Interviewer: The target is a bacterial polymerase nucleotidyl transferase domain-containing protein, and the binder is an antibody Fv. I'll call its heavy and light chains HC and LC, with residues counted sequentially along each.
Target sequence: MQRRRRAPLSLAELRTVFRPFCEKYRIRRLEVFGSAAKGRATHESDVDLLVTLDESKAAAASDLLEMAGEAEELVGAPVDFVLRPSLEKSPNPFAREEILASAVCLYGS
Starting design, HC then LC: VH: DVKLQESGGGLVQPGGSLKLSCAASGFTFSDYSMSWVRQTPEKRLEWVAYILDDGSKTYYPDTVKGRFTISRDNAKNTLYLQMNSLKEDTAMYYCARNKLLSPLGVILYVWGAGTTVTVSS VL: DIQMTQSPSSLSASLGGKVTITCKASQDINKYLAWYQHKPGKGPRLLIHYANKLEPGIPSRFSGSGSGRDYSFSISNLEPEDIATYYCLQYYAPFTFGGGTKLEIK

Computed backbone of the complex, before any changes:
Amino acid sequence: MQRRRRAPLSLAELRTVFRPFCEKYRIRRLEVFGSAAKGRATHESDVDLLVTLDESKAAAASDLLEMAGEAEELVGAPVDFVLRPSLEKSPNPFAREEILASAVCLYGS
Amino acid sequence: DVKLQESGGGLVQPGGSLKLSCAASGFTFSDYSMSWVRQTPEKRLEWVAYILDDGSKTYYPDTVKGRFTISRDNAKNTLYLQMNSLKEDTAMYYCARNKLLSPLGVILYVWGAGTTVTVSS
Amino acid sequence: DIQMTQSPSSLSASLGGKVTITCKASQDINKYLAWYQHKPGKGPRLLIHYANKLEPGIPSRFSGSGSGRDYSFSISNLEPEDIATYYCLQYYAPFTFGGGTKLEIK
């Protein structure tokens, strides 16, 4: 079968599917950015996630592969999984500006 | 279809000023950051300005900083470039719609056909 | 600022042949490299982003490769429509173009 290319999830649907995901992985804050955050996602769009981990769990690198794989299964589309420290270290000011300007909270504070 | 149409180019004397416009259609203009890029007579491409989708942030290379001002009017779907104190600025000027691509990259994605600015003494 | 050295500045090749253009960055740009085609009277056209990802609608005879500081772009099975000037762009921080390569088909 072909890869799962489905109608994009709404913000409300994203909040619903990601709540247990964030609880499982103890994610402090999960945000969506890009086309999904702006209501312009298509069936060809990736889902772009900005993730803030709990400081007490910052060294949970082995979970990152599981998190990415599970996130893609939840949304039925490719997922771009970005840690906030990685964004803050990026030398590209345009990526920081665009991600921070479009980010919409799905979970946490 | 995404379309970008530059206008306002022309002949100007050194030290003069010129304002370029770029009319956008075929997409939600207010959702995209934009750039200006120029091609010199020697055929080199140079980025000259960036503006965020809501206009709140701008960036310039040192070669034009303080002389050029990028702006946008999202109600009119129009991008602008105010160019002052013109000197070695003869070029074809292109507007470009940026796109944020995975991973963490903003690229000059769709370009207009350009408008020519000639600075002649 | 990141400098991009593109080679060669011009080249001439036969229909059906293959050409390769290179760009070298002054520092590691982590595959944030794009290739553009530019024809007179038109805006540049994005062909490849992230070193090797072909844009939708671009023929597979265009390809890119590389990492770190060293990147290559190739066109196989050259067609008359490939007459253009080609540019690399680093978009790691902020934007710097290579000097361009004018391709002619003899």
How does the starting design sit?

Designer: Mostly on its heavy chain. HC D31 and D53 face the target's basic K38 and R40. HC W47, Y50, Y59 and V106 gather around target F94, while HC L100 reaches F33, A95 and I99, and L104 covers V82 and L87. From the light chain, Y92 and A93 rest on target P91, and P94 and F95 on F94. Keep in mind that these structures and all the binding results we discuss are computed; none has been measured.

Interviewer: Round one is HC D31Y + HC L100R + LC F95W: one mutation in CDR-H1, one in CDR-H3, one in CDR-L3. Would that disrupt predicted binding to the target?

Designer: No, binding is predicted to improve, so this triple becomes the parent sequence. D31 had a salt bridge to target R40; Y31 packs on R40 instead and makes a backbone H-bond to it, while HC D53 picks up a salt bridge there. L100 gives up A95 and I99, but R100 stays on F33 and gains a salt bridge with D48. W95 still packs on F94. The new charge pair at D48 may help, though three mutations arrive together and none can take the credit.

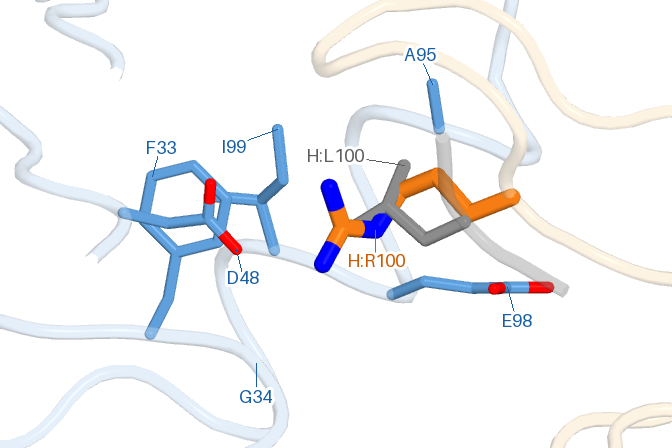
HC L100R in close-up, with the old side chain gray, the new one orange and target residues F33, G34, D48, A95, E98 and I99 blue. Dashes in these pictures mark polar contacts in a single prediction; the description keeps to bonds found in a majority of the models.

Interviewer: Round two puts HC L52F + HC P103R + HC V106M on that parent. Tighter or looser predicted binding?

Designer: Tighter, by prediction, and the triple is carried forward as the new parent sequence. F52, in CDR-H2, keeps L52's place against target E97 and E98. In CDR-H3, R103 loses P103's packing on D80 and V82, and M106 holds F94 and A95 but leaves E98. Nearby, HC K57 forms a salt bridge with E97, while HC S33 and Y50 lose their H-bonds to E98. My inference is that the bulkier nonpolar side chains fill the surface better, but nothing separates the three.

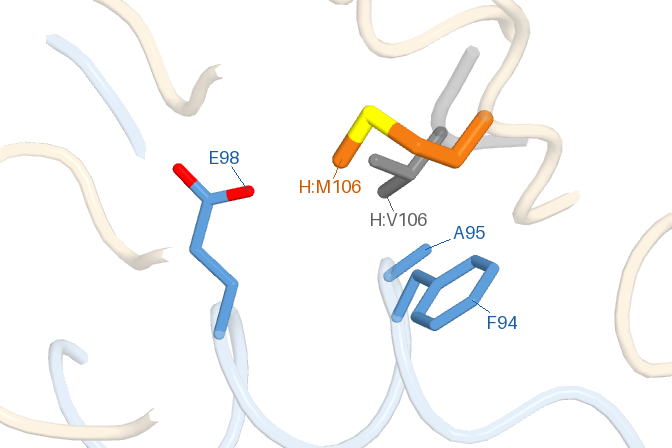
HC V106M in close-up, with target residues F94, A95 and E98.

Interviewer: Next, HC L104G + HC G105Q + LC L33V. True or false: this round would boost the binder's predicted affinity for the target.

Designer: False; predicted affinity stays about level, and the parent sequence stands. L104 packs on target V82 and L87, and G104, with no side chain, only grazes that area. Q105 skims A95 much as G105 did, and LC residue 33 has no steady contact either way. HC R100 loses its salt bridge with D48, while HC R103 gains a backbone H-bond to D80. That gain may offset some of the loss, but the contacts don't fully explain a tie.

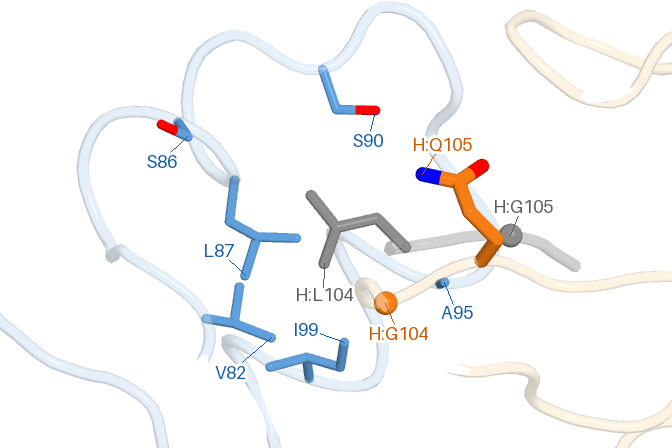
HC L104G and HC G105Q in close-up, with target residues V82, S86, L87, S90, A95 and I99.

Interviewer: Round four keeps G105Q and L33V but moves the third change: HC L101R + HC G105Q + LC L33V. Does it raise, lower or preserve predicted binding?

Designer: Lowers it, by a large margin in the prediction, so the parent sequence stays. L101 has no steady contact with the target, and R101 merely brushes S35. Q105 loses even the light touch on A95, and HC R100 no longer packs on I99. Suspicion falls on L101R, because its two companions also appear in the level round three, though there they sit beside L104G. Perhaps a charged side chain with no acidic partner is costly here.

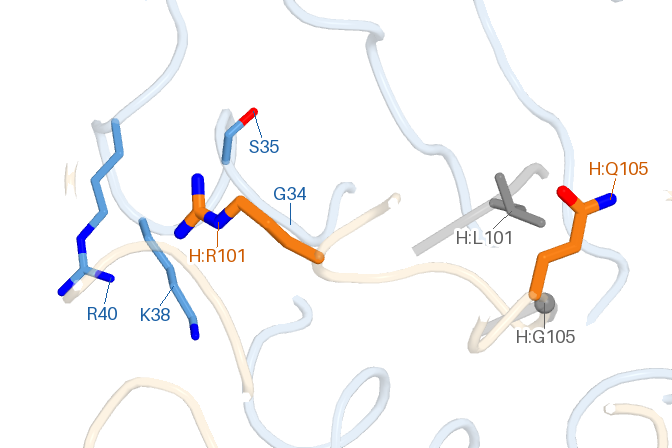
HC L101R and HC G105Q in close-up, the old binder laid onto the new pose, with target residues G34, S35, K38 and R40.

Interviewer: The same pair again, now with a change at 106: HC G105Q + HC M106I + LC L33V. Is this variant going to bind the target worse?

Designer: Yes, worse, according to the prediction; the parent sequence is kept. Yet I106 packs on target F94 and A95 just as M106 does, Q105 only grazes S90 and A95, and V33 touches nothing steadily. Isoleucine's different shape may fit less well, but the listed contacts don't explain the drop.

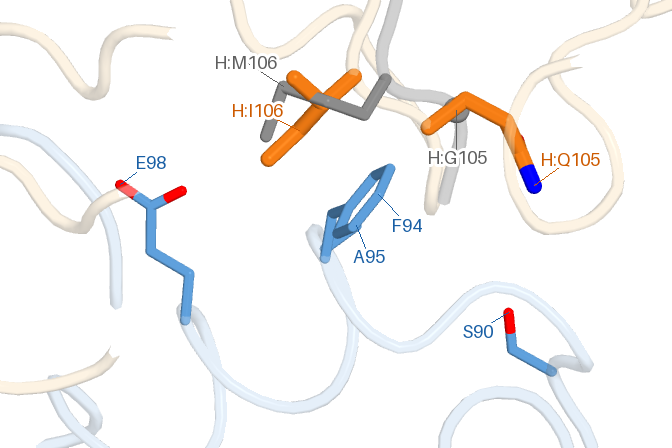
HC M106I and HC G105Q in close-up, with target residues S90, F94, A95 and E98.

Interviewer: Now larger rings and an added acid: HC F52W + HC S102D + HC M106F. Would that disrupt predicted binding?

Designer: No, binding is expected to be about the same, and the parent sequence doesn't change. W52 keeps target E97 and E98 and adds A101. F106 trades F94 for E98 while holding A95. D102 loses S102's faint touch on D80, plausibly because like charges repel. Elsewhere, HC Y59 gains an H-bond to E97, but HC R100 lets go of I99 and LC A93 loses its backbone H-bond to N92. Gains and losses seem to balance.

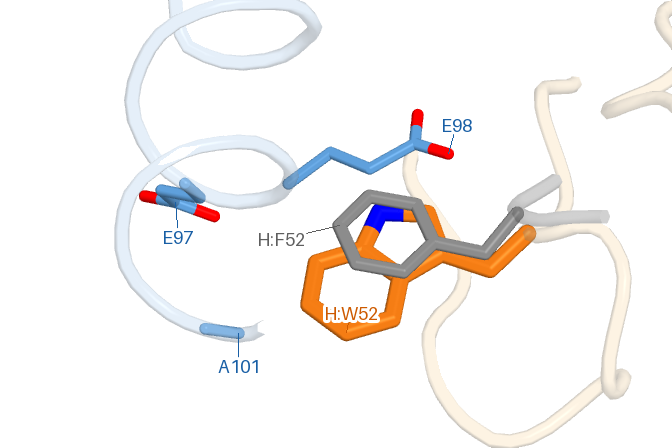
HC F52W in close-up, with target residues E97, E98 and A101.

Interviewer: Round seven is all CDR-H3: HC R100T + HC L104G + HC L108M. Tighter or looser in the prediction?

Designer: Looser, so the model favors the parent sequence. There, R100 packs on target F33 and I99 and forms salt bridges with D48 and D80. T100 keeps the packing but, being uncharged, can't form those salt bridges. G104 again only skims its surroundings, and residue 108 has no steady contact before or after. Lost charge pairing is a fair inference, but L104G changes alongside it.

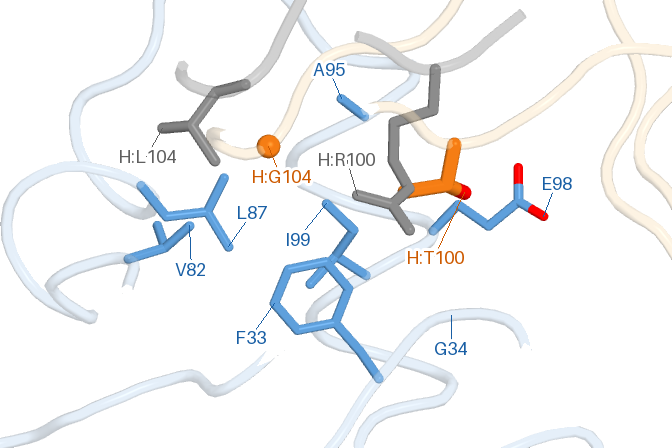
HC L104G and HC R100T in close-up, with target residues F33, G34, V82, L87, A95, E98 and I99.

Interviewer: HC F52Y + HC L104I + LC W95D comes next. True or false: it would boost predicted affinity.

Designer: False; affinity is predicted to fall sharply, and the parent sequence remains. Two of the swaps look respectable: Y52 makes an H-bond to the backbone of target E98, though it leaves E97, and I104 keeps V82 and L87 and adds I99. D95, however, hardly meets F94, where W95 packs firmly, and the whole pose shifts. A small charged side chain is probably a poor match for an aromatic ring, though the round doesn't isolate it.

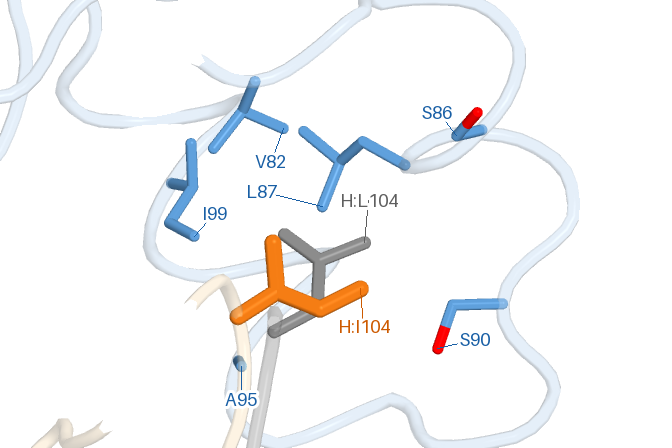
HC L104I in close-up, with target residues V82, S86, L87, S90, A95 and I99.

Interviewer: Two tyrosines become leucines in HC Y50L + HC G105I + LC Y92L. Does predicted binding go up, go down or hold?

Designer: It goes down, and the modelled drop is large; we stay with the parent sequence. L50 still packs on target F94, L92 still packs on P91, and I105 grazes A95 as G105 does. The one listed loss is LC A93's packing on P91. Losing two aromatic rings may matter, but these contacts don't account for so big a fall.

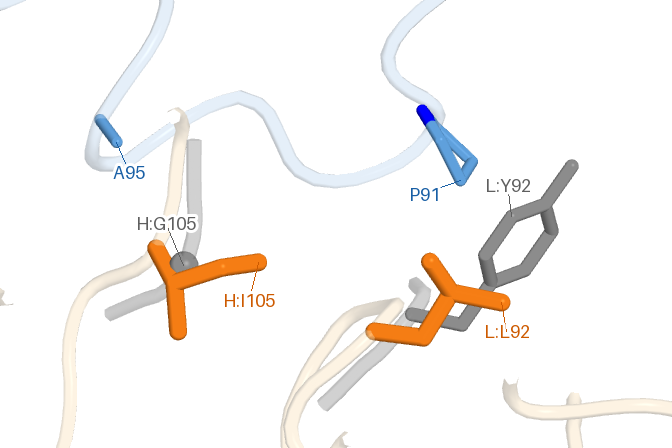
LC Y92L and HC G105I in close-up, with target residues P91 and A95.

Interviewer: Round ten is HC F52R + HC R100N + LC P94I. Will it bind worse?

Designer: Yes, worse, the model says, and the parent sequence holds. N100 gives up target F33, I99 and the salt bridges with D48 and D80, settling for A95 and an H-bond to E98. R52 only skims E97, E98 and A101, while I94 keeps P93 and adds F94. HC K57 also loses its salt bridge with E97, and HC L104 its packing on V82 and L87. Neutral asparagine can't replace arginine's charge pairing, which is one likely cause among several.

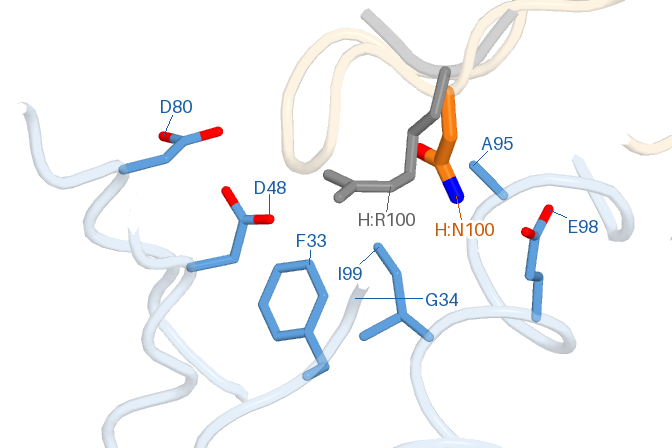
HC R100N in close-up, with target residues F33, G34, D48, D80, A95, E98 and I99.

Interviewer: What about a charge reversal in CDR-H2, as HC K57E + HC L104F + LC P94T? Is predicted binding disrupted?

Designer: Yes, binding is predicted to weaken, and the parent sequence stays in place. K57's salt bridge with target E97 disappears, and E57 finds no steady contact, as expected when acid faces acid. F104 actually spreads over V82, S86, L87 and S90, and T94 touches both P93 and F94. Those extra contacts evidently don't rescue the round.

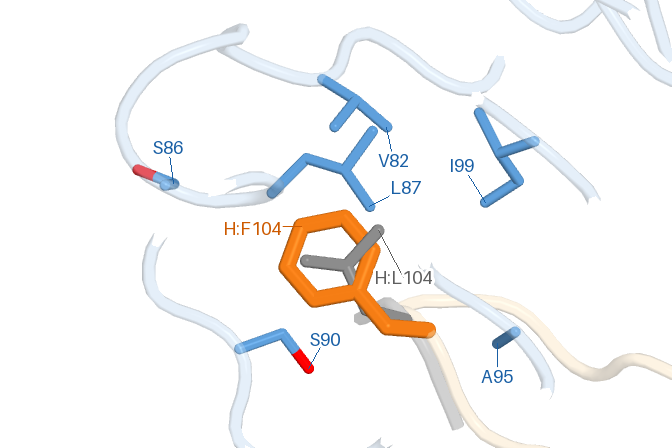
HC L104F in close-up, with target residues V82, S86, L87, S90, A95 and I99.

Interviewer: Now only CDR-L3: LC Y92R + LC A93L + LC P94R. Tighter or looser?

Designer: Looser, on the prediction; the parent sequence is retained. Y92 packs on target P91, but R92 just brushes P91 and N92. L93 keeps P91 yet loses A93's backbone H-bond to N92, and R94 still packs on P93. HC S33 and Y50 regain H-bonds to E98, without saving the design. Arginines probably gain little beside prolines that offer no opposite charge.

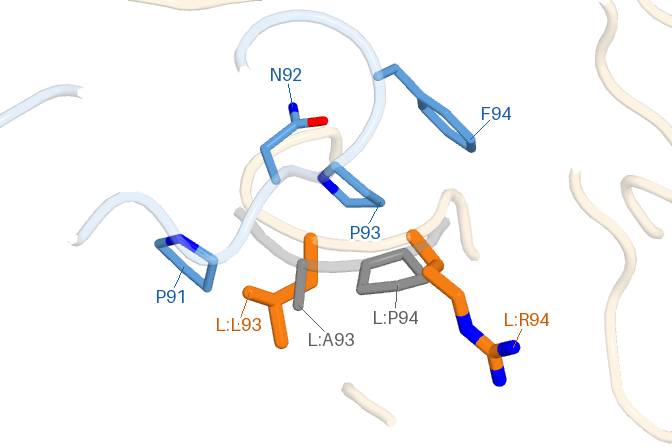
LC P94R and LC A93L in close-up, with target residues P91, N92, P93 and F94.

Interviewer: HC D53K + HC R100D + HC L104Y flips two charges. True or false: predicted affinity rises.

Designer: False; it drops a long way in the model, and the parent sequence is unchanged. D53 has salt bridges with target K38 and R40, whereas K53 sits near R40 with the same charge. D100 and Y104 both end without steady contact, so the links to D48, D80, V82 and L87 vanish. HC R103 does gain a salt bridge with D80. Like charges facing each other at two positions are the likeliest trouble.

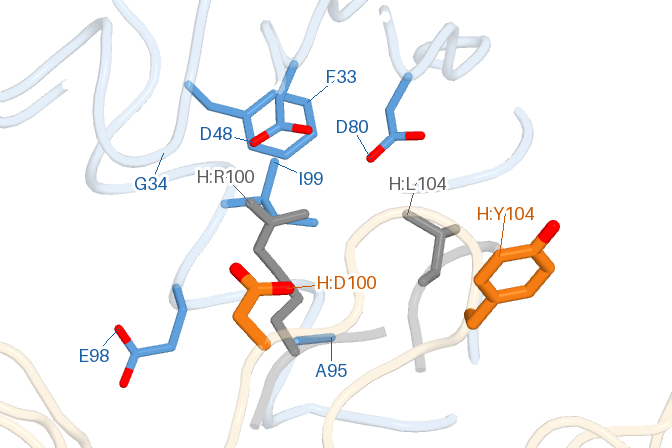
HC R100D and HC L104Y in close-up, with target residues F33, G34, D48, D80, A95, E98 and I99.

Interviewer: Then HC Y59T + HC R100L + LC Y92R. Is predicted binding raised, lowered or preserved?

Designer: Lowered, by prediction, and the parent sequence carries on. Y59 packs on target P93, F94 and E97, but T59 only skims E97. L100 keeps I99 and loses F33 and both salt bridges. R92 does pack on P91 this time and adds a backbone-to-backbone H-bond with N92, while LC A93 loses its contacts with both. Threonine is probably too small to cover what tyrosine covers, but R100L may cost as much.

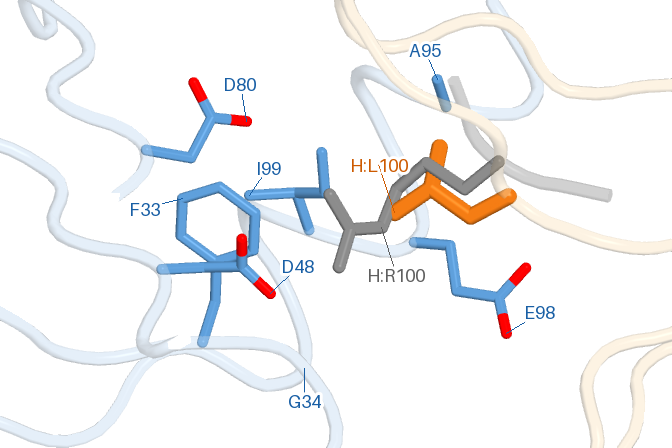
HC R100L in close-up, with target residues F33, G34, D48, D80, A95, E98 and I99.

Interviewer: HC L104F returns with new partners, LC P94M + LC W95L. Worse than the parent?

Designer: Yes, worse, in the model's view, so the parent sequence stands. Here F104 makes no steady contact, unlike in round eleven, and L104's hold on target V82 and L87 is gone. M94 covers P93 and F94, and L95 still packs on F94, but LC A93 loses its backbone H-bond to N92. The lost nonpolar packing at 104 may contribute; the round can't separate it from the light-chain changes.

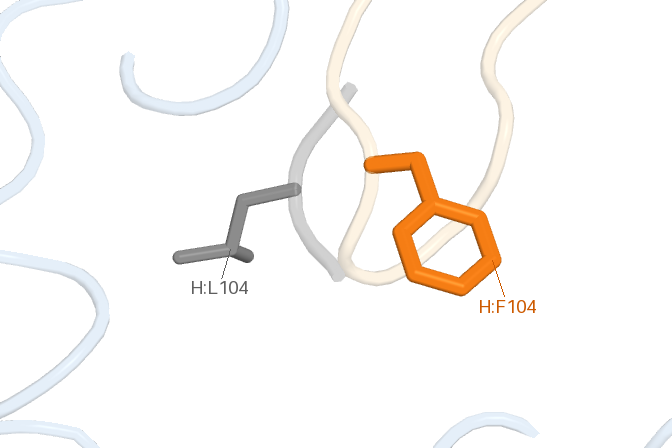
HC L104F in close-up, the old binder laid onto the new pose, with no target residue close enough to draw.

Interviewer: Round sixteen trims two hydroxyls and alters the glycine: HC Y31F + HC G105N + LC Y92F. Would it disrupt predicted binding?

Designer: Yes, binding is predicted to weaken, and the parent sequence is kept. The contacts don't say why: F31 still packs on target R40, F92 still packs on P91, and N105 barely reaches A95, as before. The missing hydroxyls could matter, but no H-bond from either is listed.

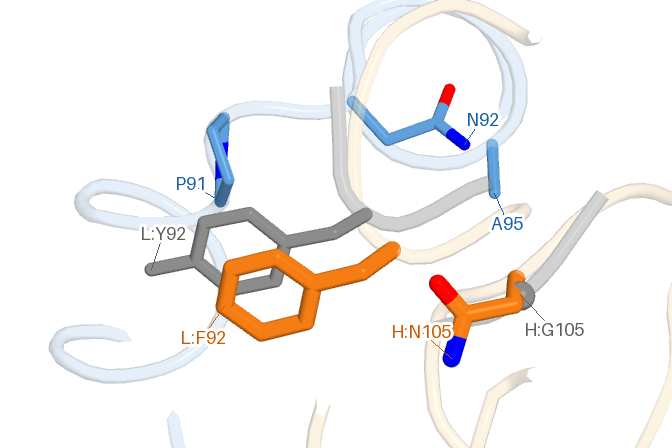
LC Y92F and HC G105N in close-up, with target residues P91, N92 and A95.

Interviewer: So which design ends up on top?

Designer: The parent sequence from round two, predicted to bind better than the start, with moderate confidence in its interface. It carries HC D31Y, L52F, L100R, P103R and V106M, plus LC F95W.
Best design, HC then LC: VH: DVKLQESGGGLVQPGGSLKLSCAASGFTFSYYSMSWVRQTPEKRLEWVAYIFDDGSKTYYPDTVKGRFTISRDNAKNTLYLQMNSLKEDTAMYYCARNKRLSRLGMILYVWGAGTTVTVSS VL: DIQMTQSPSSLSASLGGKVTITCKASQDINKYLAWYQHKPGKGPRLLIHYANKLEPGIPSRFSGSGSGRDYSFSISNLEPEDIATYYCLQYYAPWTFGGGTKLEIK

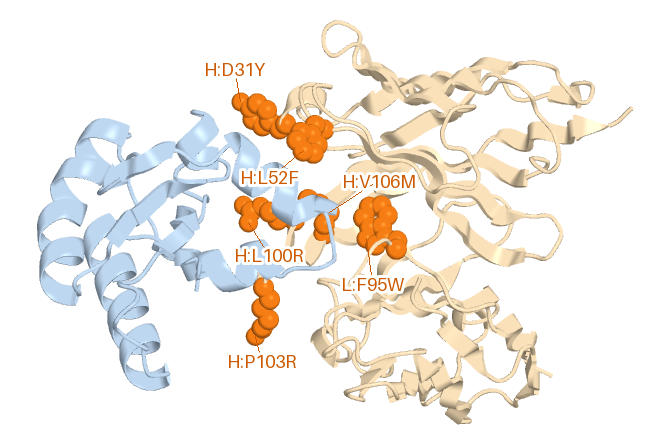
The whole complex, target pale blue and binder pale orange, with the side chains that differ from the start as orange spheres.

Interviewer: What does this target want from a binder?

Designer: The predictions favor matching its charges and covering its nonpolar ridge. HC 100 suits arginine, which reaches target D48 and D80 and packs on F33 and I99; threonine, asparagine, aspartate and leucine all appear in losing rounds against it. Keep an acid at HC 53 for K38 and R40, and a lysine at HC 57 for E97.

Around F94, the predictions favor tyrosine at HC 50 and 59, methionine at HC 106 and tryptophan at LC 95. At HC 52, phenylalanine does well and tryptophan holds level. LC 92 to 94 look best left as tyrosine, alanine and proline, beside P91, N92 and P93. HC 104 is less clear: leucine packs well on V82 and L87, yet glycine is in one level round and one losing one.

Avoid reversing charges at HC 53, 57 or 100, putting an acid at LC 95, and probably placing arginine at HC 101. Since every round combines three mutations, treat these as leanings, and test them one at a time.